The target, a bacterial HicB family antitoxin: MNTMTLDGFTAIITYDPDKDWFRGVIQGLNGTADFHGRSPEELRREFKASLDFFRAMCEKHGRPVRKPASGKFMVLMSPELHELAATAAQAEGTSLNALVERAIRHELSGH

The starting binder, a nanobody: QVQLVETGGGLVQAGGSLRLSCAASGNGFINLPFGWYRQAPGKQRELVAAIAKPRVRFYADSVQGRFTISRDNAKNAVYLQMNSLTPEDTAVYFCNAYKRIPGGEGVEKDYWGQGTQVTVSS

Folding the sequences together gives this model.
């Protein structure tokens, strides 16, 4: 996954072959903000411009910049995987929620 | 001073598309951020999309992926392409531009168009 960070915000960078440029989408915002560039230097400049603009729009409208995470979300998986995960959690003496949280933490810690 | 005129509203079936245009006249158009707002009956005006420059845009969650804001500085125009319309999108749509106080906080002047009605029937 190609990412760029600025001021504690992360943007996911993807290539657009039709336009031959890159698009950044800033994560964790109370809304959607994007930017575009053809080089890493341009992307960094446009990231800052996009974040500054989003902050200004939030200020103008009295809105918080970040979207708070509730800590709750729905996961859809195959019935087979669901049963395997539930069985593994039982075997460990833990909840399915705890197993899933641990798995996610493990996946993210490899950075 | 900037004057704004919206066009392109009308009646459309659910699932359909419309393209709104905002013609801007006056000095300094290219330097101002623009936004599209909408107001449904009995509701407050809400920001739908905004554009600071062609490569820096904002979308409200309710329209992300369906609406596209763009600007054409050569034609002094800002556009809102609206796809996959639903009756919930029915509203008067307003074009807005604003000028920030240089080096300061806040907004020096907001400029509003008269609005264009969009009606989405089921």
């Amino acid at each position: 996954m190609n990412t760029m960070t600025l001021d504690g915000f992360t943007a996911i960078i993807t290539y657009d072959p039709d336009k031959d440029w890159f698009r950044g989408v800033i994560q964790g915002l109370n809304g959607t903000a994007d930017f575009h560039g053809r080089s890493p230097e341009e992307l960094r400049r446009e990231f800052k411009a996009s974040l500054d603009f989003f902050r200004a729009m939030c200020e103008k409208h009295g809105r918080p910049v970040r979207k708070p995470a509730s800590g709750k979300f729905m996961v859809l998986m195959s019935p087979e995987l669901h049963e395997l995960a539930a069985t593994a959690a039982q075997a460990e003496g833990t909840s399915l929620n705890a197993l899933v949280e641990r798995a996610i933490r493990h996946e993210l810690s490899g950075h | 001073q900037v004057q704004l005129v919206e066009t392109g509203g009308g009646l459309v079936q659910a699932g359909g598309s419309l393209r709104l245009s905002c013609a801007a006249s006056g000095n300094g158009f290219i330097n101002l951020p623009f936004g599209w707002y909408r107001q449904a009956p009995g509701k407050q005006r809400e920001l739908v999309a905004a554009i600071a420059k062609p490569r820096v845009r904002f979308y409200a969650d309710s329209v992300q992926g369906r609406f596209t804001i763009s600007r054409d500085n050569a034609k002094n125009a800002v556009y809102l392409q609206m796809n996959s319309l639903t009756p919930e999108d029915t509203a008067v749509y307003f074009c807005n531009a604003y000028k920030r106080i240089p080096g300061g906080e806040g907004v020096e002047k907001d400029y509003w168009g008269q609005g264009t009605q969009v009606t989405v029937s089921s």

The site spans a target helix bearing Phe53, Phe54, Met57 and Lys60, and a strand running from Thr32 to Gly37. Numbering is sequential along each chain, with no antibody scheme. All structures and outcomes here are computed, and none has been tested experimentally. Each design makes one swap in the template, the best binder so far.

## Design 1: position 33

The binder's Pro33, in CDR1, rests against the target's Phe53. What does phenylalanine in place of Pro33 do?

Predicted affinity is about the same, so the template stays. The new ring also meets Phe53, and the binder's Arg100 reaches the target's Ala56, without evident benefit.

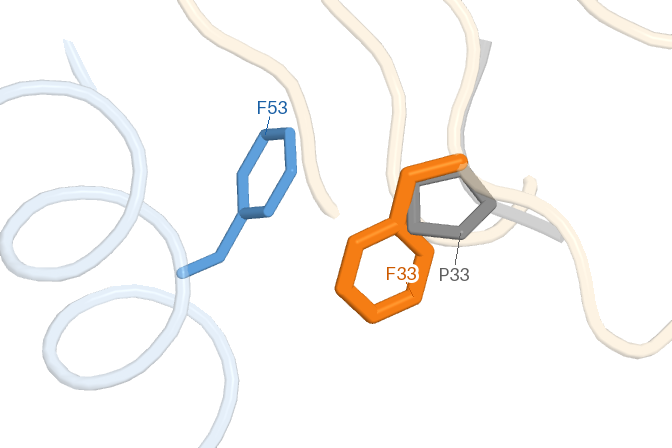
Phenylalanine in place of Pro33 beside the target's Phe53, with the old side chain gray, the new one orange and target residues blue. The close-ups each come from a single predicted structure, whose polar contacts are dashed; the discussion ignores those that don't recur across predictions.

## Design 2: position 59

In CDR2, the binder's Tyr59 forms a backbone hydrogen bond with the target's Thr32. How does phenylalanine in place of Tyr59 fare?

The calculation has no real preference, and tyrosine stays. The bond survives, while the binder's Arg55 and Arg57 add hydrogen bonds to the target's His36 and Asp34, respectively. The tyrosine hydroxyl seems dispensable.

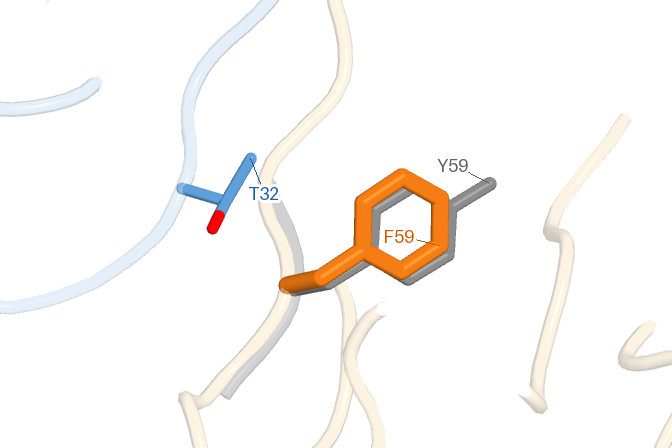
Phenylalanine in place of Tyr59, near the target's Thr32.

## Design 3: position 57

The binder's Arg57, in CDR2, makes a backbone hydrogen bond and a salt bridge with the target's Asp34, close to the target's positive Arg23. What follows from glycine in place of Arg57?

The modelled interaction gets stronger, and this becomes the template. Gly57 keeps the backbone bond and adds another hydrogen bond to Asp34. The binder's Arg55 gains one to the target's His36, while its Tyr98 leaves the target's Met57. Relief from charge repulsion, or a more flexible backbone, may outweigh the lost salt bridge.

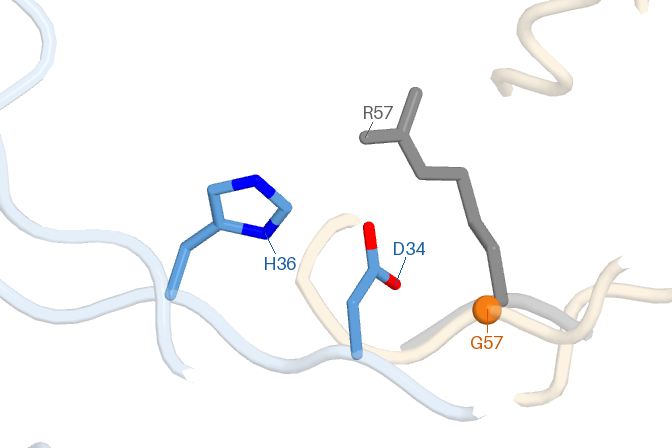
Glycine in place of Arg57, with the target's Asp34 and His36.

## Design 4: position 58

The binder's Phe58, in CDR2, lies against the target's Gly31 and Phe54. What happens with proline in place of Phe58?

The swap is strongly disfavored by the calculation and is dropped. No reliable binding arrangement emerges. Proline probably fills too little space and distorts the stretch of backbone that pairs with the target strand.

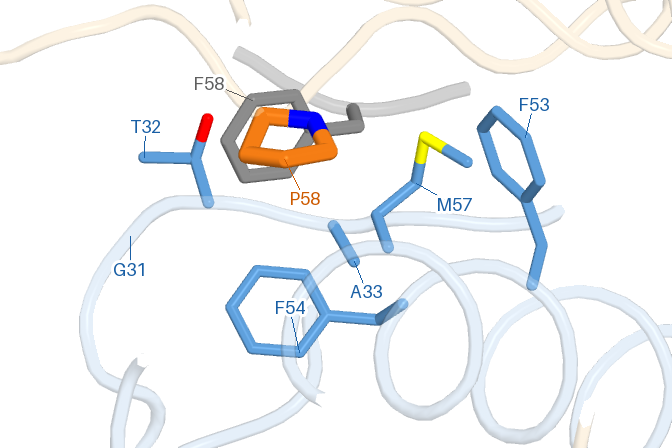
Proline in place of Phe58, with the target's Gly31, Phe54 and Met57.

## Design 5: position 59

The binder's Tyr59 still pairs with the target's Thr32 through its backbone. What about tryptophan in place of Tyr59?

Predicted affinity is far lower, so tyrosine remains. The model cannot place this binder with confidence. Since phenylalanine is tolerated, the double ring may simply be too bulky.

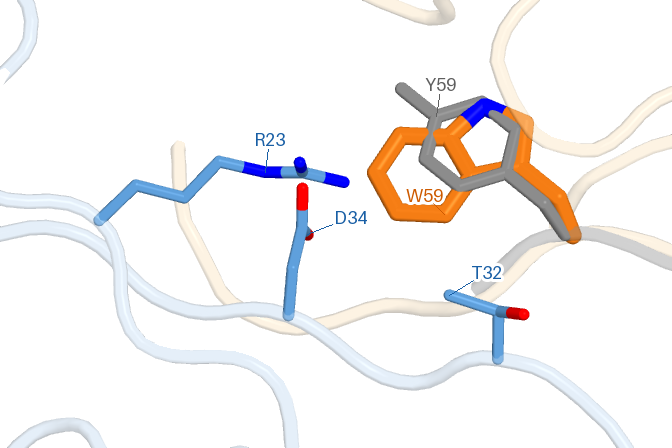
Tryptophan in place of Tyr59, overlaid on the template's pose, with the target's Arg23, Thr32 and Asp34.

## Design 6: position 56

The binder's Val56, in CDR2, nestles against the target's Ala49, Ser50 and Phe53. How does leucine in place of Val56 compare?

It is expected to reduce affinity, and valine is kept. Leucine trades the target's Phe53 for Phe35, and the binder shifts. Its Arg55 loses both backbone pairing with the target's His36 and a salt bridge to Glu42. The longer side chain seems to push the loop out of position.

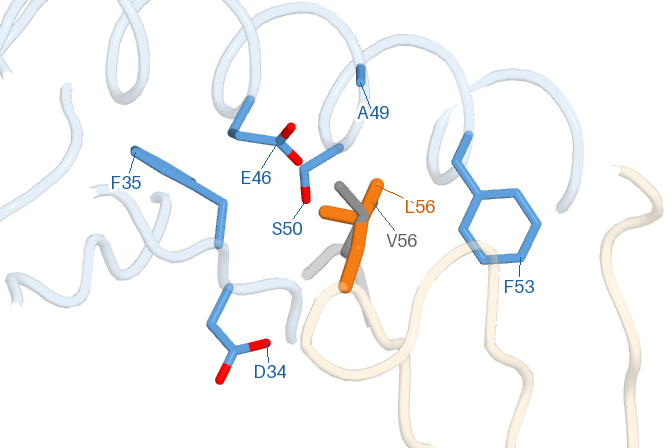
Leucine in place of Val56, among the target's Phe35, Ala49, Ser50 and Phe53.

## Design 7: position 98

In CDR3, the binder's Tyr98 leans on the target's Lys60. What is the effect of valine in place of Tyr98?

The modelled interaction gets weaker, leaving the template unchanged. Valine only grazes Lys60, and the binder's Asn96 loses its hydrogen bond to that lysine. Valine is probably too short to cover the lysine's hydrocarbon stem.

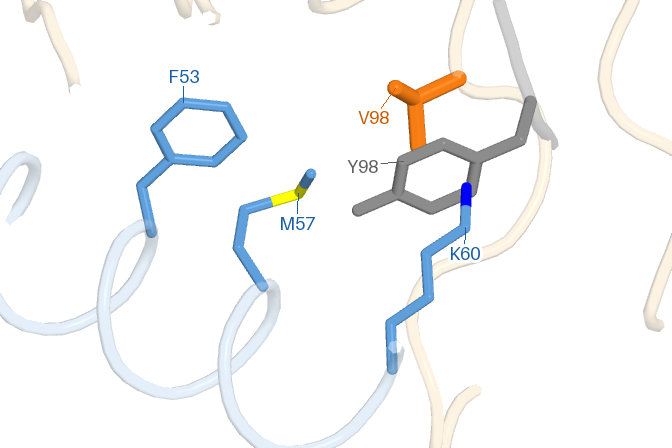
Valine in place of Tyr98, with the target's Phe53, Met57 and Lys60.

## Design 8: position 98

The template again has Tyr98 against the target's Lys60. What does tryptophan in place of Tyr98 bring?

Predicted affinity is much higher, making this the new template. Tryptophan touches the target's Phe53 as well as Lys60, and the binder's Phe58 now reaches the target's Met57. The broader ring likely buries more nonpolar surface. The binder's Asn96 loses its bond here too, so that bond appears nonessential.

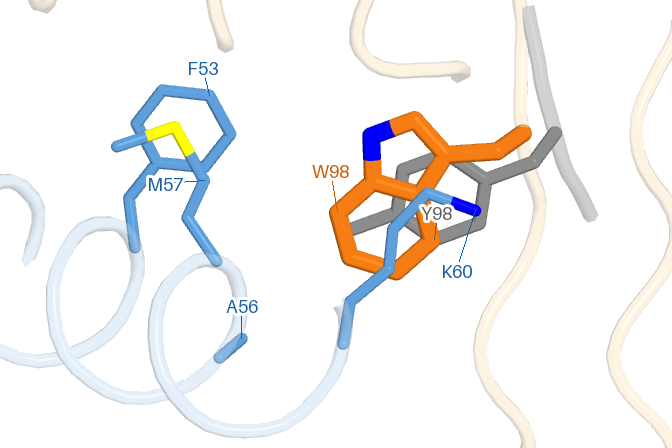
Tryptophan in place of Tyr98, with the target's Phe53, Met57 and Lys60.

## Design 9: position 52

The binder's Ala52, in CDR2, sits against the target's Phe53. How does asparagine in place of Ala52 turn out?

It is expected to reduce affinity sharply, and alanine stays. Asparagine still touches Phe53, and the binder's Ala50 gains contact with the target's Met57, so the contacts do not explain the drop. Burying a larger, polar group against the ring may be costly.

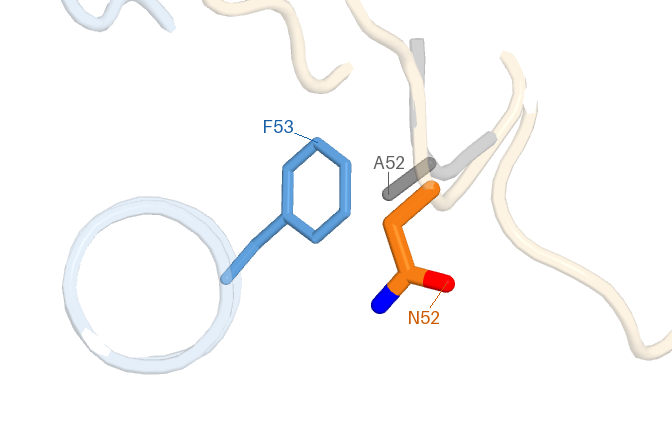
Asparagine in place of Ala52, beside the target's Phe53.

## Design 10: position 55

The binder's Arg55, in CDR2, touches the target's Trp21, His36 and Glu46, hydrogen-bonds to His36, and forms a salt bridge with Glu42, near Arg38. What comes of valine in place of Arg55?

The modelled interaction gets much weaker, so arginine is retained. Valine keeps the packing but loses the salt bridge and the backbone-to-backbone bond with His36. These losses apparently outweigh new hydrogen bonds from the binder's Tyr37 and Gln64 to the target's Lys60 and Thr32.

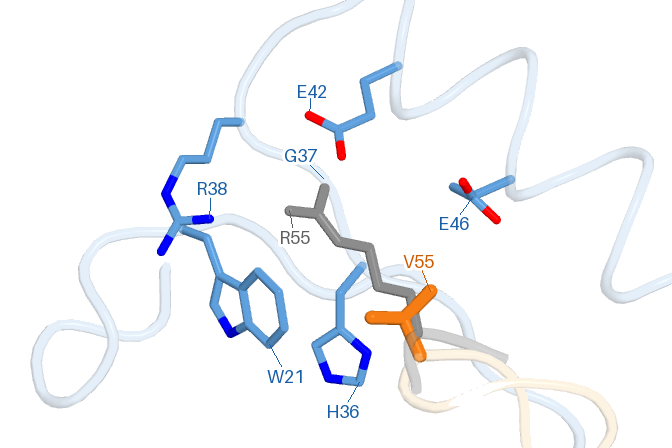
Valine in place of Arg55, with the target's Trp21, His36, Glu42 and Glu46.

## Design 11: position 105

The binder's Glu105, in CDR3, has no lasting contact with the target. What does isoleucine in place of Glu105 do?

Predicted affinity hardly moves, and the swap is not kept. Isoleucine meets the target's Glu59, while the binder's Ala50 and Val107 touch the target's Met57 and Lys60. These contacts seem to add little, perhaps because they are shallow.

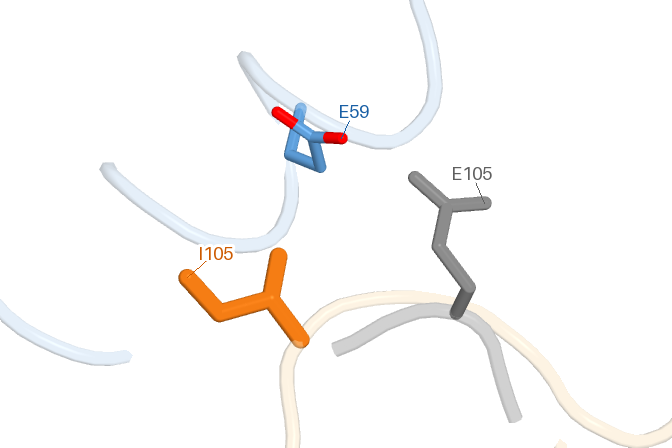
Isoleucine in place of Glu105 near the target's Glu59, with the earlier binder overlaid on the new pose.

## Design 12: position 58

The binder's Phe58 now contacts the target's Gly31, Phe54 and Met57. How does leucine in place of Phe58 fare?

The calculation heavily disfavors it, and the template stands. Leucine keeps Phe54 and Met57 but loses Gly31, and the binder's Arg55 loses backbone pairing with the target's His36. Being hydrophobic is apparently not enough: leucine's shorter, forked shape may fit poorly.

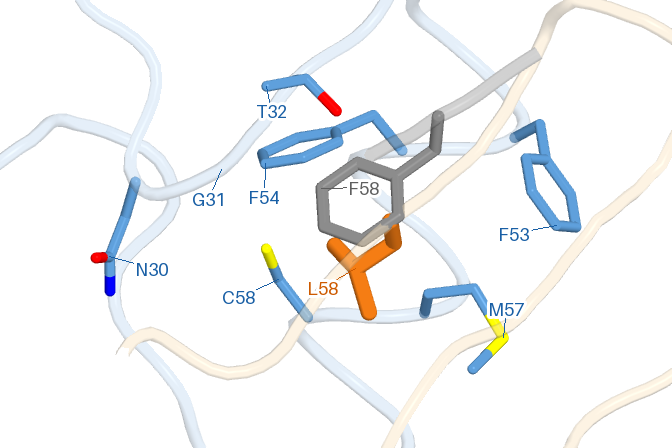
Leucine in place of Phe58, with the target's Gly31, Phe54 and Met57.

## Design 13: position 98

The binder's Trp98 spans the target's Phe53 and Lys60. What happens with glutamate in place of Trp98?

Predicted affinity is far lower, and tryptophan stays. No dependable complex is found. Although glutamate could in principle pair with lysine, this spot seems to need a broad nonpolar surface.

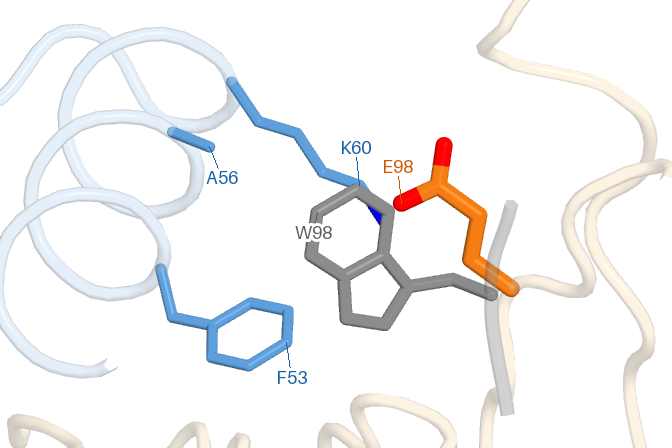
Glutamate in place of Trp98, with the target's Phe53, Ala56 and Lys60.

## Design 14: position 56

The binder's Val56 still meets the target's Ala49, Ser50 and Phe53. What follows from glycine in place of Val56?

The swap is expected to reduce affinity greatly and is discarded. The binder's placement becomes uncertain. Removing the side chain probably leaves a cavity and loosens the loop.

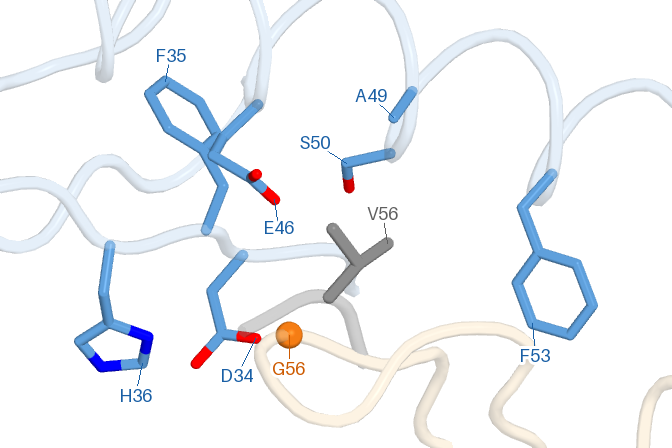
Glycine in place of Val56, with the target's Ala49, Ser50 and Phe53.

## Design 15: position 56

With the binder's Val56 against the same three target residues, what does tyrosine in place of Val56 do?

The modelled interaction gets far weaker, so valine remains. Tyrosine touches the target's Ser50 and Phe53 but not Ala49, and the binder's Lys53 loses its salt bridge to the target's Glu46. Together with leucine and glycine, this suggests a pocket closely sized for valine.

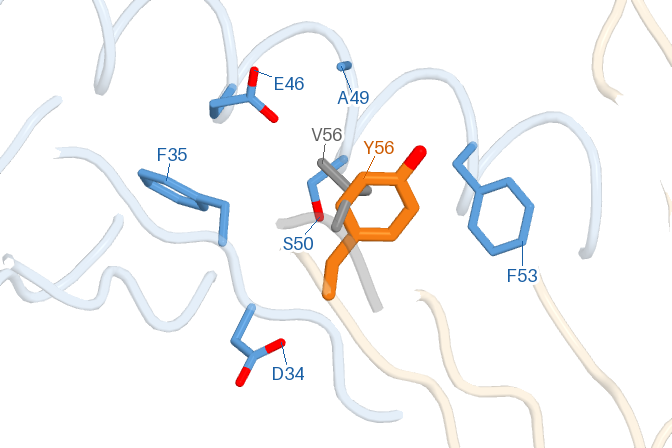
Tyrosine in place of Val56, with the target's Glu46, Ala49, Ser50 and Phe53.

## Design 16: position 108

The binder's Glu108, in CDR3, only brushes the target's Lys60. How does aspartate in place of Glu108 compare?

Predicted affinity is essentially unchanged, and glutamate stays. Aspartate forms a salt bridge with Lys60, but such pairs often gain little when exposed to water, which may apply here.

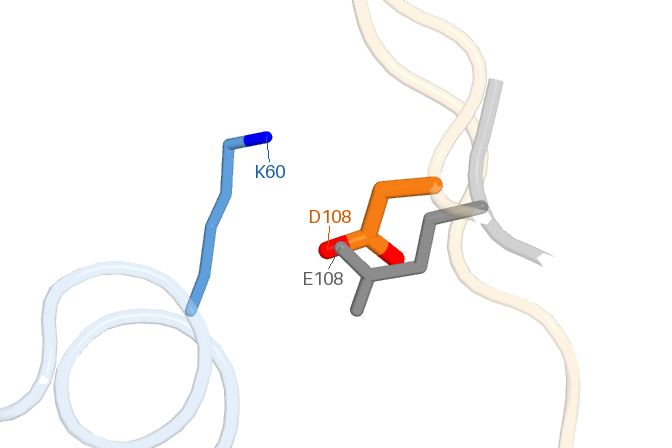
Aspartate in place of Glu108, beside the target's Lys60.

## Design 17: position 58

The binder's Phe58 continues to lie against the target's Gly31, Phe54 and Met57. What is the effect of methionine in place of Phe58?

The swap is favored by the calculation and enters the template. Methionine gives up Gly31 but contacts the target's Ala33, Phe53, Phe54 and Met57, while the binder's Val56 reaches the target's Glu46. A flexible, unbranched chain probably fits between strand and helix in a way that leucine and proline cannot.

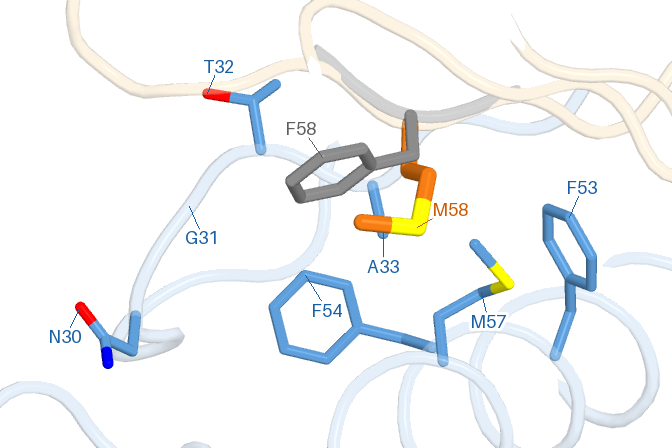
Methionine in place of Phe58, among the target's Ala33, Phe53, Phe54 and Met57.

## What the target wants

The best design overall carries Gly57, Met58 and Trp98. Its interface is confidently modelled, and its predicted affinity is far higher than the starting binder's.

Its sequence: QVQLVETGGGLVQAGGSLRLSCAASGNGFINLPFGWYRQAPGKQRELVAAIAKPRVGMYADSVQGRFTISRDNAKNAVYLQMNSLTPEDTAVYFCNAWKRIPGGEGVEKDYWGQGTQVTVSS

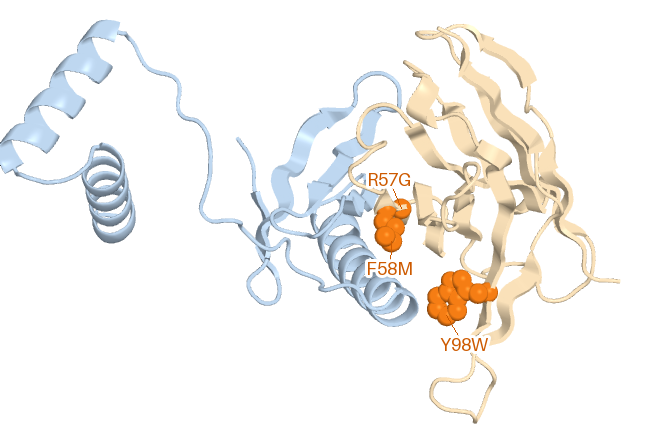
The final complex, with the target pale blue, the binder pale orange and the changed side chains as orange spheres.

The predictions favor close nonpolar packing on the target's Phe53, Phe54 and Met57 and the stem of its Lys60. On the binder, that means a small alanine at 52, valine at 56, flexible methionine at 58 and broad tryptophan at 98. They also favor CDR2 backbone pairing with the target's Thr32, Asp34 and His36, with binder Arg55 reaching the target's Glu42, glycine at 57 and a single aromatic ring at 59.

The calculations argue against asparagine at binder position 52, valine at 55, shrinking or enlarging 56, proline or leucine at 58, tryptophan at 59, and a small or acidic residue at 98. The swaps tried at 33, 105 and 108 make little predicted difference, even when they add contacts.